Engineer: The target is a response regulator receiver domain-containing protein from Alkalimonas: MTTARVLLLDDDSYMLNAYQRMLRAAPYPCHFEQSCSQARQFLAEHPTELLLIDYLMPEQNGLDFCKGQSAWAMATRCYLLSGMETTSEMQQAVTQGLIQGILTKPITKAELLAFLHQQLS

The starting nanobody, numbered sequentially, is: QVQLVESGGGLVQAGGSLRLSCAASGSTISTYHMGWYRQAPGKQREVVATSSSGGTTNYADSVKGRFTISRDNDKNTVDLQMNNLKPEDTADYYCRALRFPRDSPPDDYWGQGTQVTVSS

This is the structural model for those sequences.
């Protein structure tokens, strides 16, 4: 039975494979999804503490995904992964509590593990 | 081990009110995120209202202004006051208790549900 404390959502399979390698030895369960629809299904069925989501995705950007979380978001904290400068819309979403923050891409293995340790310990 | 028992469901006329109660045993609810969900026949289960362990409440858009979630730590209960009920509120209603312990899998408990039917 699949469980996770962390869900990573990115439509780029190269990036997901990289995240999977970075987190192979992480001391908490991580789940990885490539599509928004599969991620919504997972979140509806499985308690998930932390969502890391890529901002630029072709079907739906990560911020809009997080805004639509009313069906699955009892206790999930969302962070955007972005390689672009923080927009006023992103900052407003942080101020309103719709997302908890933004992580700058590229992110190293050490940075990702340190971030997860800070959020989950 | 937490057990959750819902009560207060029933048949009510549109425009009426009901109060659902979720009684928890086996642990205090103070460290849990608590929520009310509902599932209408043939539809997916959806969140209705939540009360975080930190005291923040949240509501589905379809129930804002009509429903109120509340905790009572002395009684170890979480209630859902439902006012101005509509036929589309007809569903089985479920209580959920969820927390993320530091060194173990999530603690995720559901009640067995209580039926609400709103007649037009």
């Amino acid at each position: 039975m699949t469980t996770a404390r962390v869900l990573l959502l990115d439509d780029d399979s190269y990036m997901l494979n990289a995240y999977q390698r970075m987190l192979r030895a992480a001391p908490y369960p991580c789940h990885f999804e490539q599509s928004c629809s599969q991620a919504r299904q997972f979140l509806a069925e499985h308690p998930t503490e932390l969502l890391l989501i890529d901002y630029l995705m072709p079907e739906q950007n990560g911020l809009d995904f997080c805004k639509g979380q009313s069906a699955w978001a009892m206790a999930t904290r969302c962070y955007l992964l972005s390689g672009m400068e923080t927009t006023s819309e992103m900052q407003q979403a942080v101020t309103q509590g719709l997302i908890q923050g933004i992580l700058t891409k590229p992110i190293t293995k050490a940075e990702l593990l340190a971030f997860l340790h800070q959020q989950l310990s | 081990q937490v057990q959750l028992v819902e009560s207060g469901g029933g048949l009510v006329q549109a425009g009426g009110s009901l109060r659902l109660s979720c009684a928890a045993s086996g642990s205090t609810i103070s460290t849990y995120h608590m929520g009310w969900y509902r599932q209408a026949p043939g539809k997916q289960r959806e969140v209705v209202a939540t009360s975080s362990s930190g005291g923040t409440t949240n509501y589905a858009d379809s129930v804002k202004g009509r429903f109120t979630i509340s905790r009572d730590n002395d009684k170890n209960t979480v209630d859902l006051q439902m006012n101005n009920l509509k036929p589309e509120d007809t569903a089985d209603y479920y209580c959920r208790a969820l927390r993320f312990p530091r060194d173990s899998p999530p603690d995720d408990y559901w009640g067995q549900g209580t039926q609400v039917t709103v007649s037009s």

Analyst: Every structure and change in binding here is predicted, not measured.

Engineer: Before I order L98W with F100K, does it hurt predicted binding?

Analyst: Yes, it suffers. In CDR3, L98 packs against target P47 and M74, and F100 against P47, T48, E49 and A75. The variant has no reliable pose; added bulk or charge may spoil that fit.

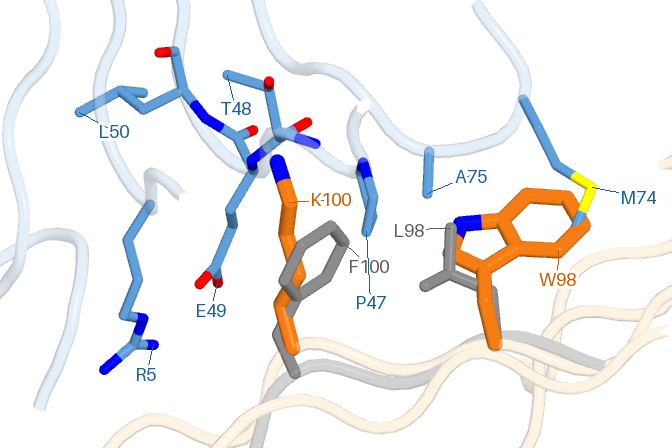
L98W and F100K overlaid on the earlier pose near target P47 and M74, with old side chains gray, new ones orange and target residues blue. Each close-up shows one of several predicted models, with close polar atoms joined by dashes; the discussion ignores those that don't recur across predictions.

Engineer: Sort M34V with F100H: predicted stronger, weaker or unchanged?

Analyst: Much weaker, with no dependable pose. M34 in CDR1 only grazes target M74, so I suspect the more polar histidine replacing the well-packed F100.

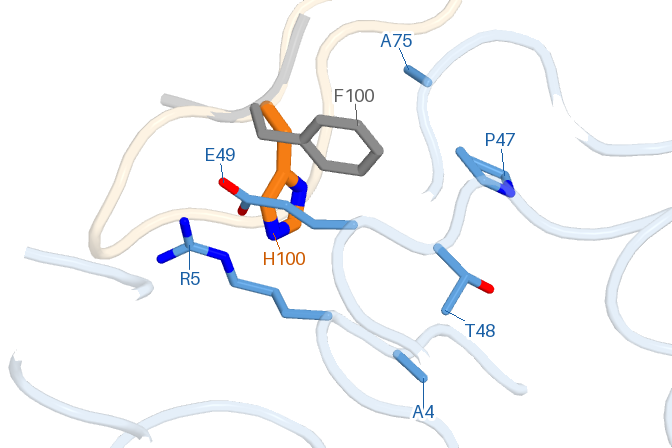
F100H overlaid on the earlier pose, near target P47, T48 and E49.

Engineer: Is R96K with D108V likely to harm binding?

Analyst: Yes, likely very harmful. These CDR3 residues rest on target M74 and P47 respectively, and the variant finds no convincing placement. Keeping a positive charge at 96 isn't enough in this pairing.

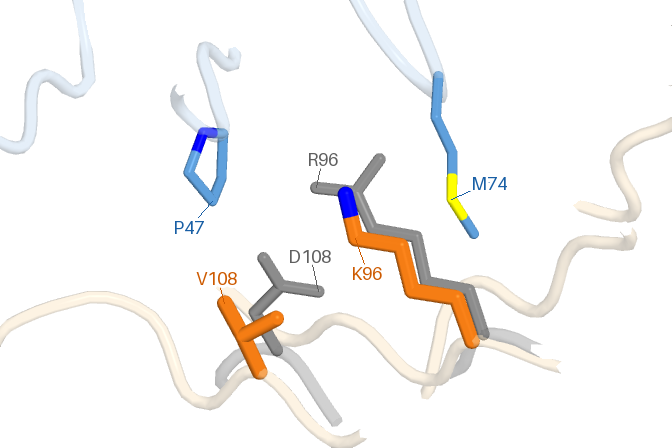
R96K and D108V beside target P47 and M74.

Engineer: True or false: R96I with P106I would outperform the current lead.

Analyst: False, it's predicted to underperform, with an uncertain pose. Isoleucine shortens the side chain facing target M74 and removes a proline that touches target P47 and may brace CDR3.

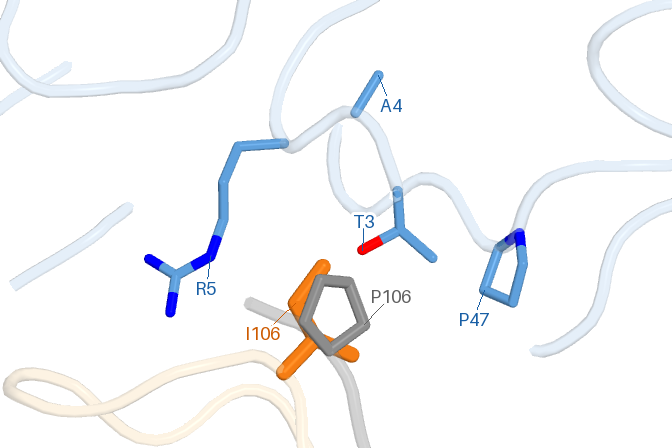
P106I near target R5 and P47.

Engineer: Would ordering R96G with P101K cost us predicted binding?

Analyst: Yes, heavily, and no clear pose emerges. Glycine removes the side chain lying against target M74, while P101 only brushes target R5. Both swaps could loosen CDR3.

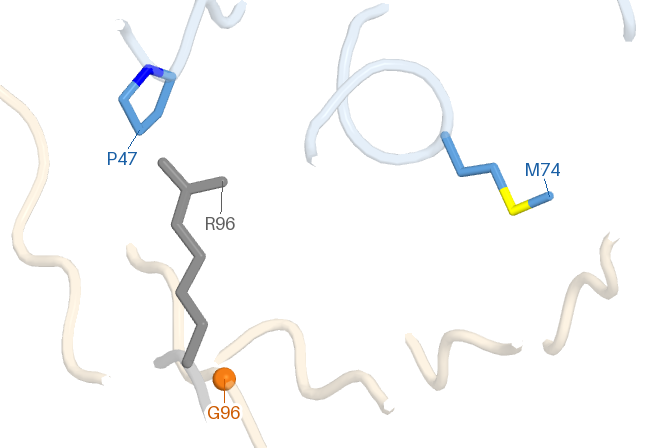
R96G near target P47 and M74.

Engineer: Which predicted bin takes P101Q with R102K: stronger, weaker or unchanged?

Analyst: Essentially unchanged. Q101 still skims target R5, and K102 keeps the contact with target S121 and the hydrogen bond to R5, which uses the binder's backbone and so plausibly tolerates the swap. Binder V47 also picks up target S70, but the current lead stays.

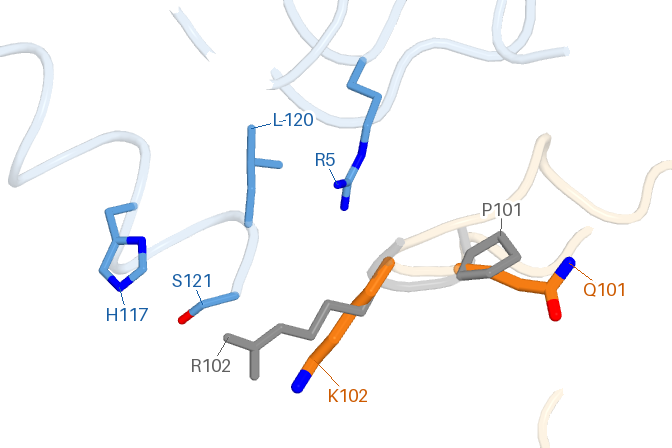
P101Q and R102K near target R5 and S121.

Engineer: Is M34E with T50S likely to be harmful?

Analyst: No, likely beneficial, and it becomes the current lead. E34 still hardly touches target M74, S50 in CDR2 packs against it as threonine did, and binder V47 loses target A71. Those contacts don't explain the gain.

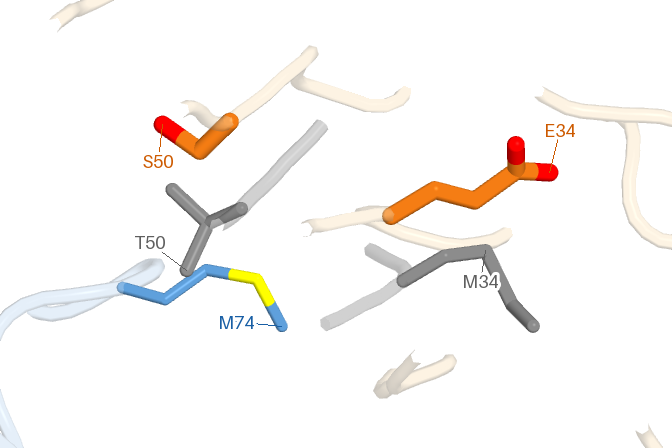
M34E and T50S beside target M74.

Engineer: True or false: adding L98M and D108N would beat the current lead.

Analyst: False, it's predicted to fall far behind, without a trustworthy pose. Both residues contact target P47, and L98 also meets M74. Though the swaps look mild, leucine's branched shape or aspartate's charge may matter.

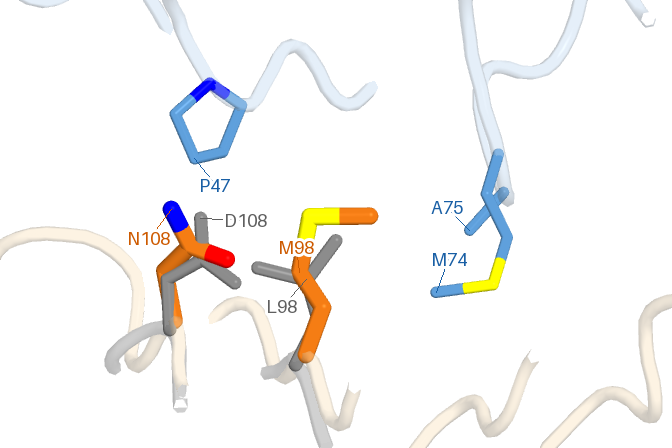
L98M and D108N near target P47 and M74.

Engineer: Before S50K with P101L goes on the order sheet, does predicted binding suffer?

Analyst: Yes. K50 keeps target M74 and adds a hydrogen bond to the target's A73 backbone, while L101 remains marginal to target R5. Perhaps confining a long, charged side chain costs more than that bond repays.

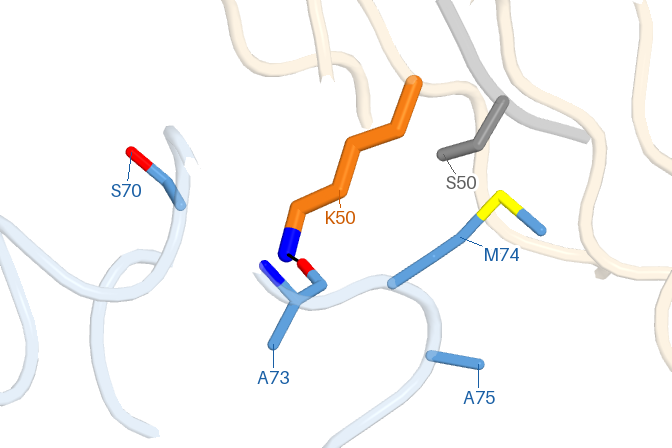
S50K near target A73 and M74.

Engineer: Sort R96Y with F100H: stronger, weaker or unchanged in the prediction?

Analyst: Far weaker, with no settled pose. This alters both the arginine against target M74 and the ring across target P47 to E49. Aromatic replacements apparently don't suffice, though either could be responsible.

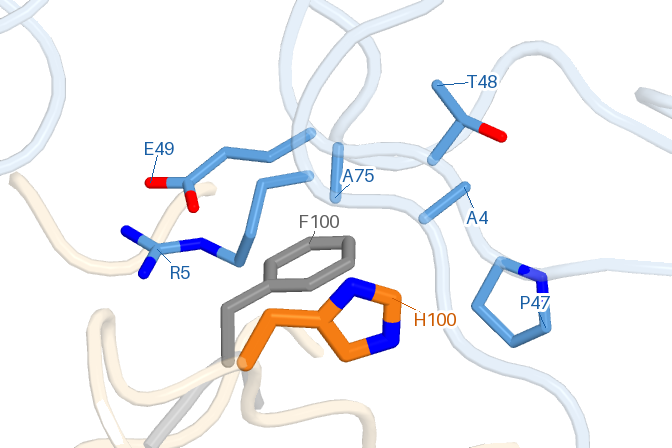
F100H overlaid on the earlier pose, beside target P47, E49 and A75.

Engineer: Should I expect E34P with F100G to harm binding?

Analyst: Yes, severely, and the pose is unreliable. Glycine strips away the ring covering target P47 to E49. Position 34 has little target contact, but proline could distort the nanobody's backbone.

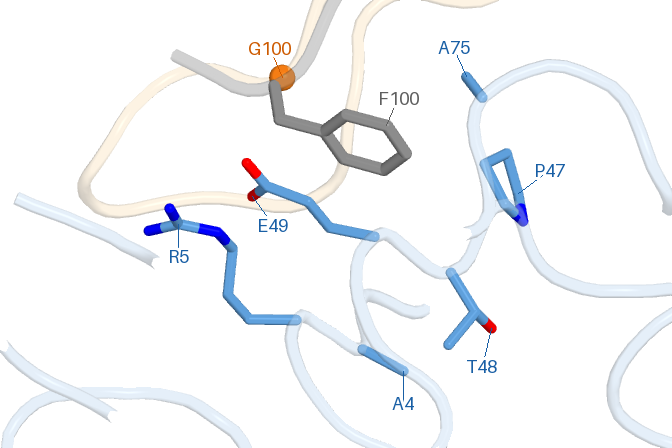
F100G overlaid on the earlier pose, near target P47, T48 and E49.

Engineer: True or false: S50R with D108I would outperform the current lead.

Analyst: False, it's predicted to do far worse, with no credible placement. Arginine may crowd target M74 where serine fits, and isoleucine removes the carboxylate beside target P47.

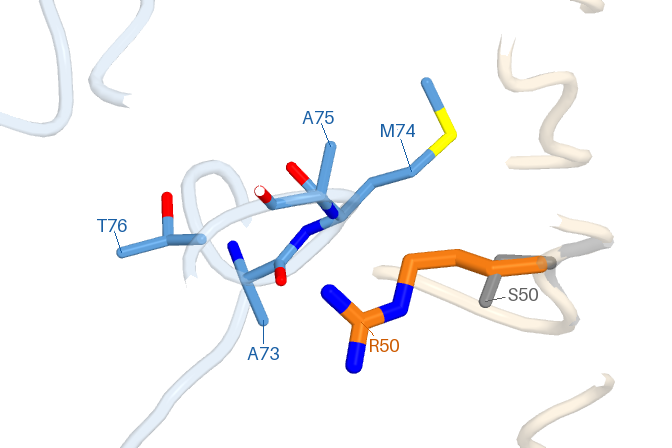
S50R overlaid on the earlier pose, near target A73 and M74.

Engineer: If I order H33I with G54D, does predicted binding drop?

Analyst: Yes, sharply, and the pose is doubtful. H33 in CDR1 lies against target A75, where a flat ring may fit better than a branched chain. G54 has no consistent target contact, but its flexibility could matter to CDR2.

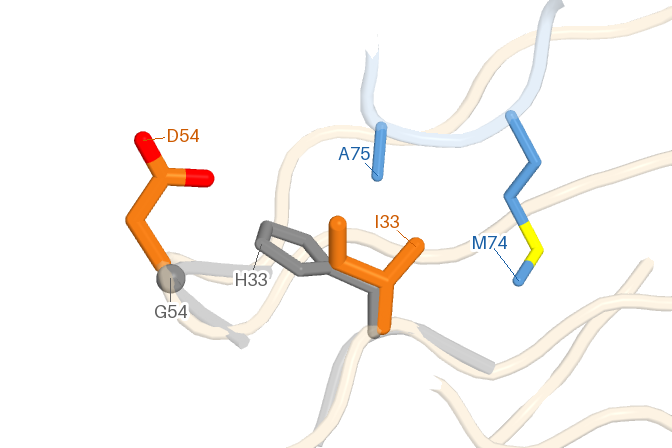
H33I and G54D overlaid on the earlier pose, with target M74 and A75.

Engineer: Bin S50T with P106L: predicted stronger, weaker or unchanged?

Analyst: Much weaker. T50 and L106 still meet target M74 and P47 respectively, and binder R102 gains a hydrogen bond to the target's S121 backbone, but binder D108 loses P47. Removing proline may reshape CDR3, and restoring threonine may undo the earlier gain.

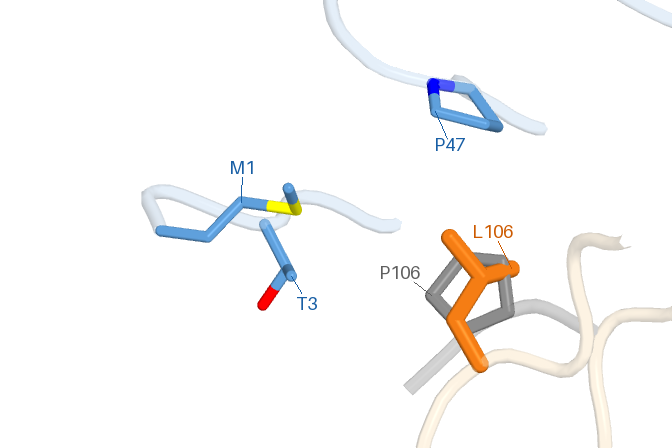
P106L near target T3 and P47.

Engineer: Is H33Y with E34N likely to be harmful?

Analyst: No, likely very beneficial, and it becomes the current lead. Y33 covers target M74 as well as A75, while N34 makes no lasting contact. The pose shifts: framework E46 packs against target Q69, and V47 forms backbone hydrogen bonds with it. Binder R96 leaves target M74, and L98 leaves both M74 and P47. The larger ring may drive this, but neither swap appears alone.

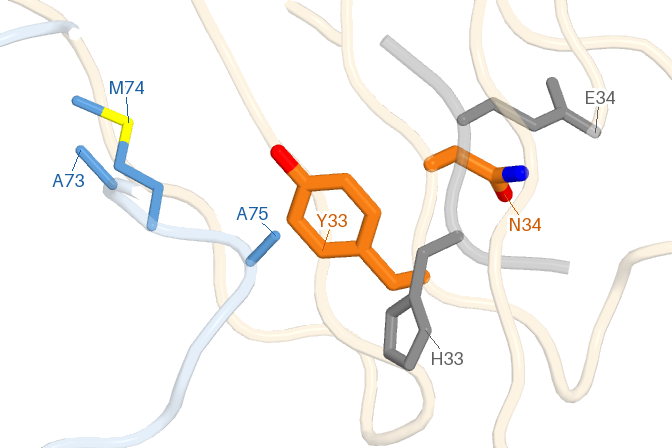
H33Y and E34N near target A73, M74 and A75.

Engineer: Which design is best overall?

Analyst: That one, carrying H33Y, M34N and T50S. It has a confidently modelled interface and is predicted to bind far better than the start: QVQLVESGGGLVQAGGSLRLSCAASGSTISTYYNGWYRQAPGKQREVVASSSSGGTTNYADSVKGRFTISRDNDKNTVDLQMNNLKPEDTADYYCRALRFPRDSPPDDYWGQGTQVTVSS

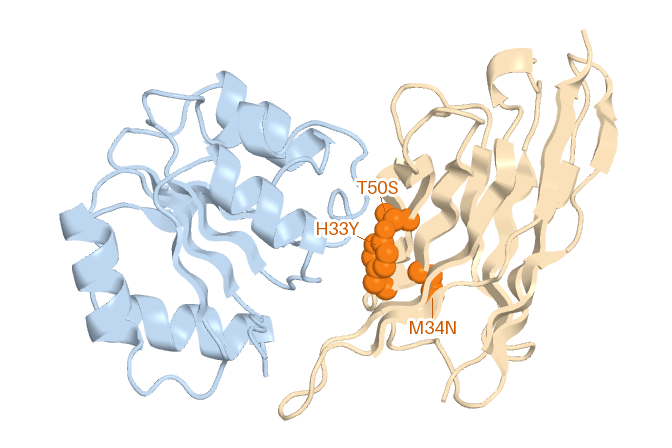
The final complex, target pale blue and binder pale orange, with side chains differing from the start as orange spheres.

Engineer: What does this target want from a binder?

Analyst: The predictions favor surrounding target M74 with binder Y33, V47, S50 and N58, with an aromatic ring at 33 and a small side chain at 50. Binder E46, V47 and A60 engage target Q69, while Y37 and R96 donate hydrogen bonds to the target's A71 backbone. Target P47 takes packing from binder F100, P106 and D108, with the phenyl ring extending over T48 and E49.

They disfavor long, positive side chains at binder position 50 and replacing R96, L98, F100, P106 or D108, whereas Q101 with K102 is tolerated in the starting design. Since all swaps come in pairs, these single-position preferences remain inferences.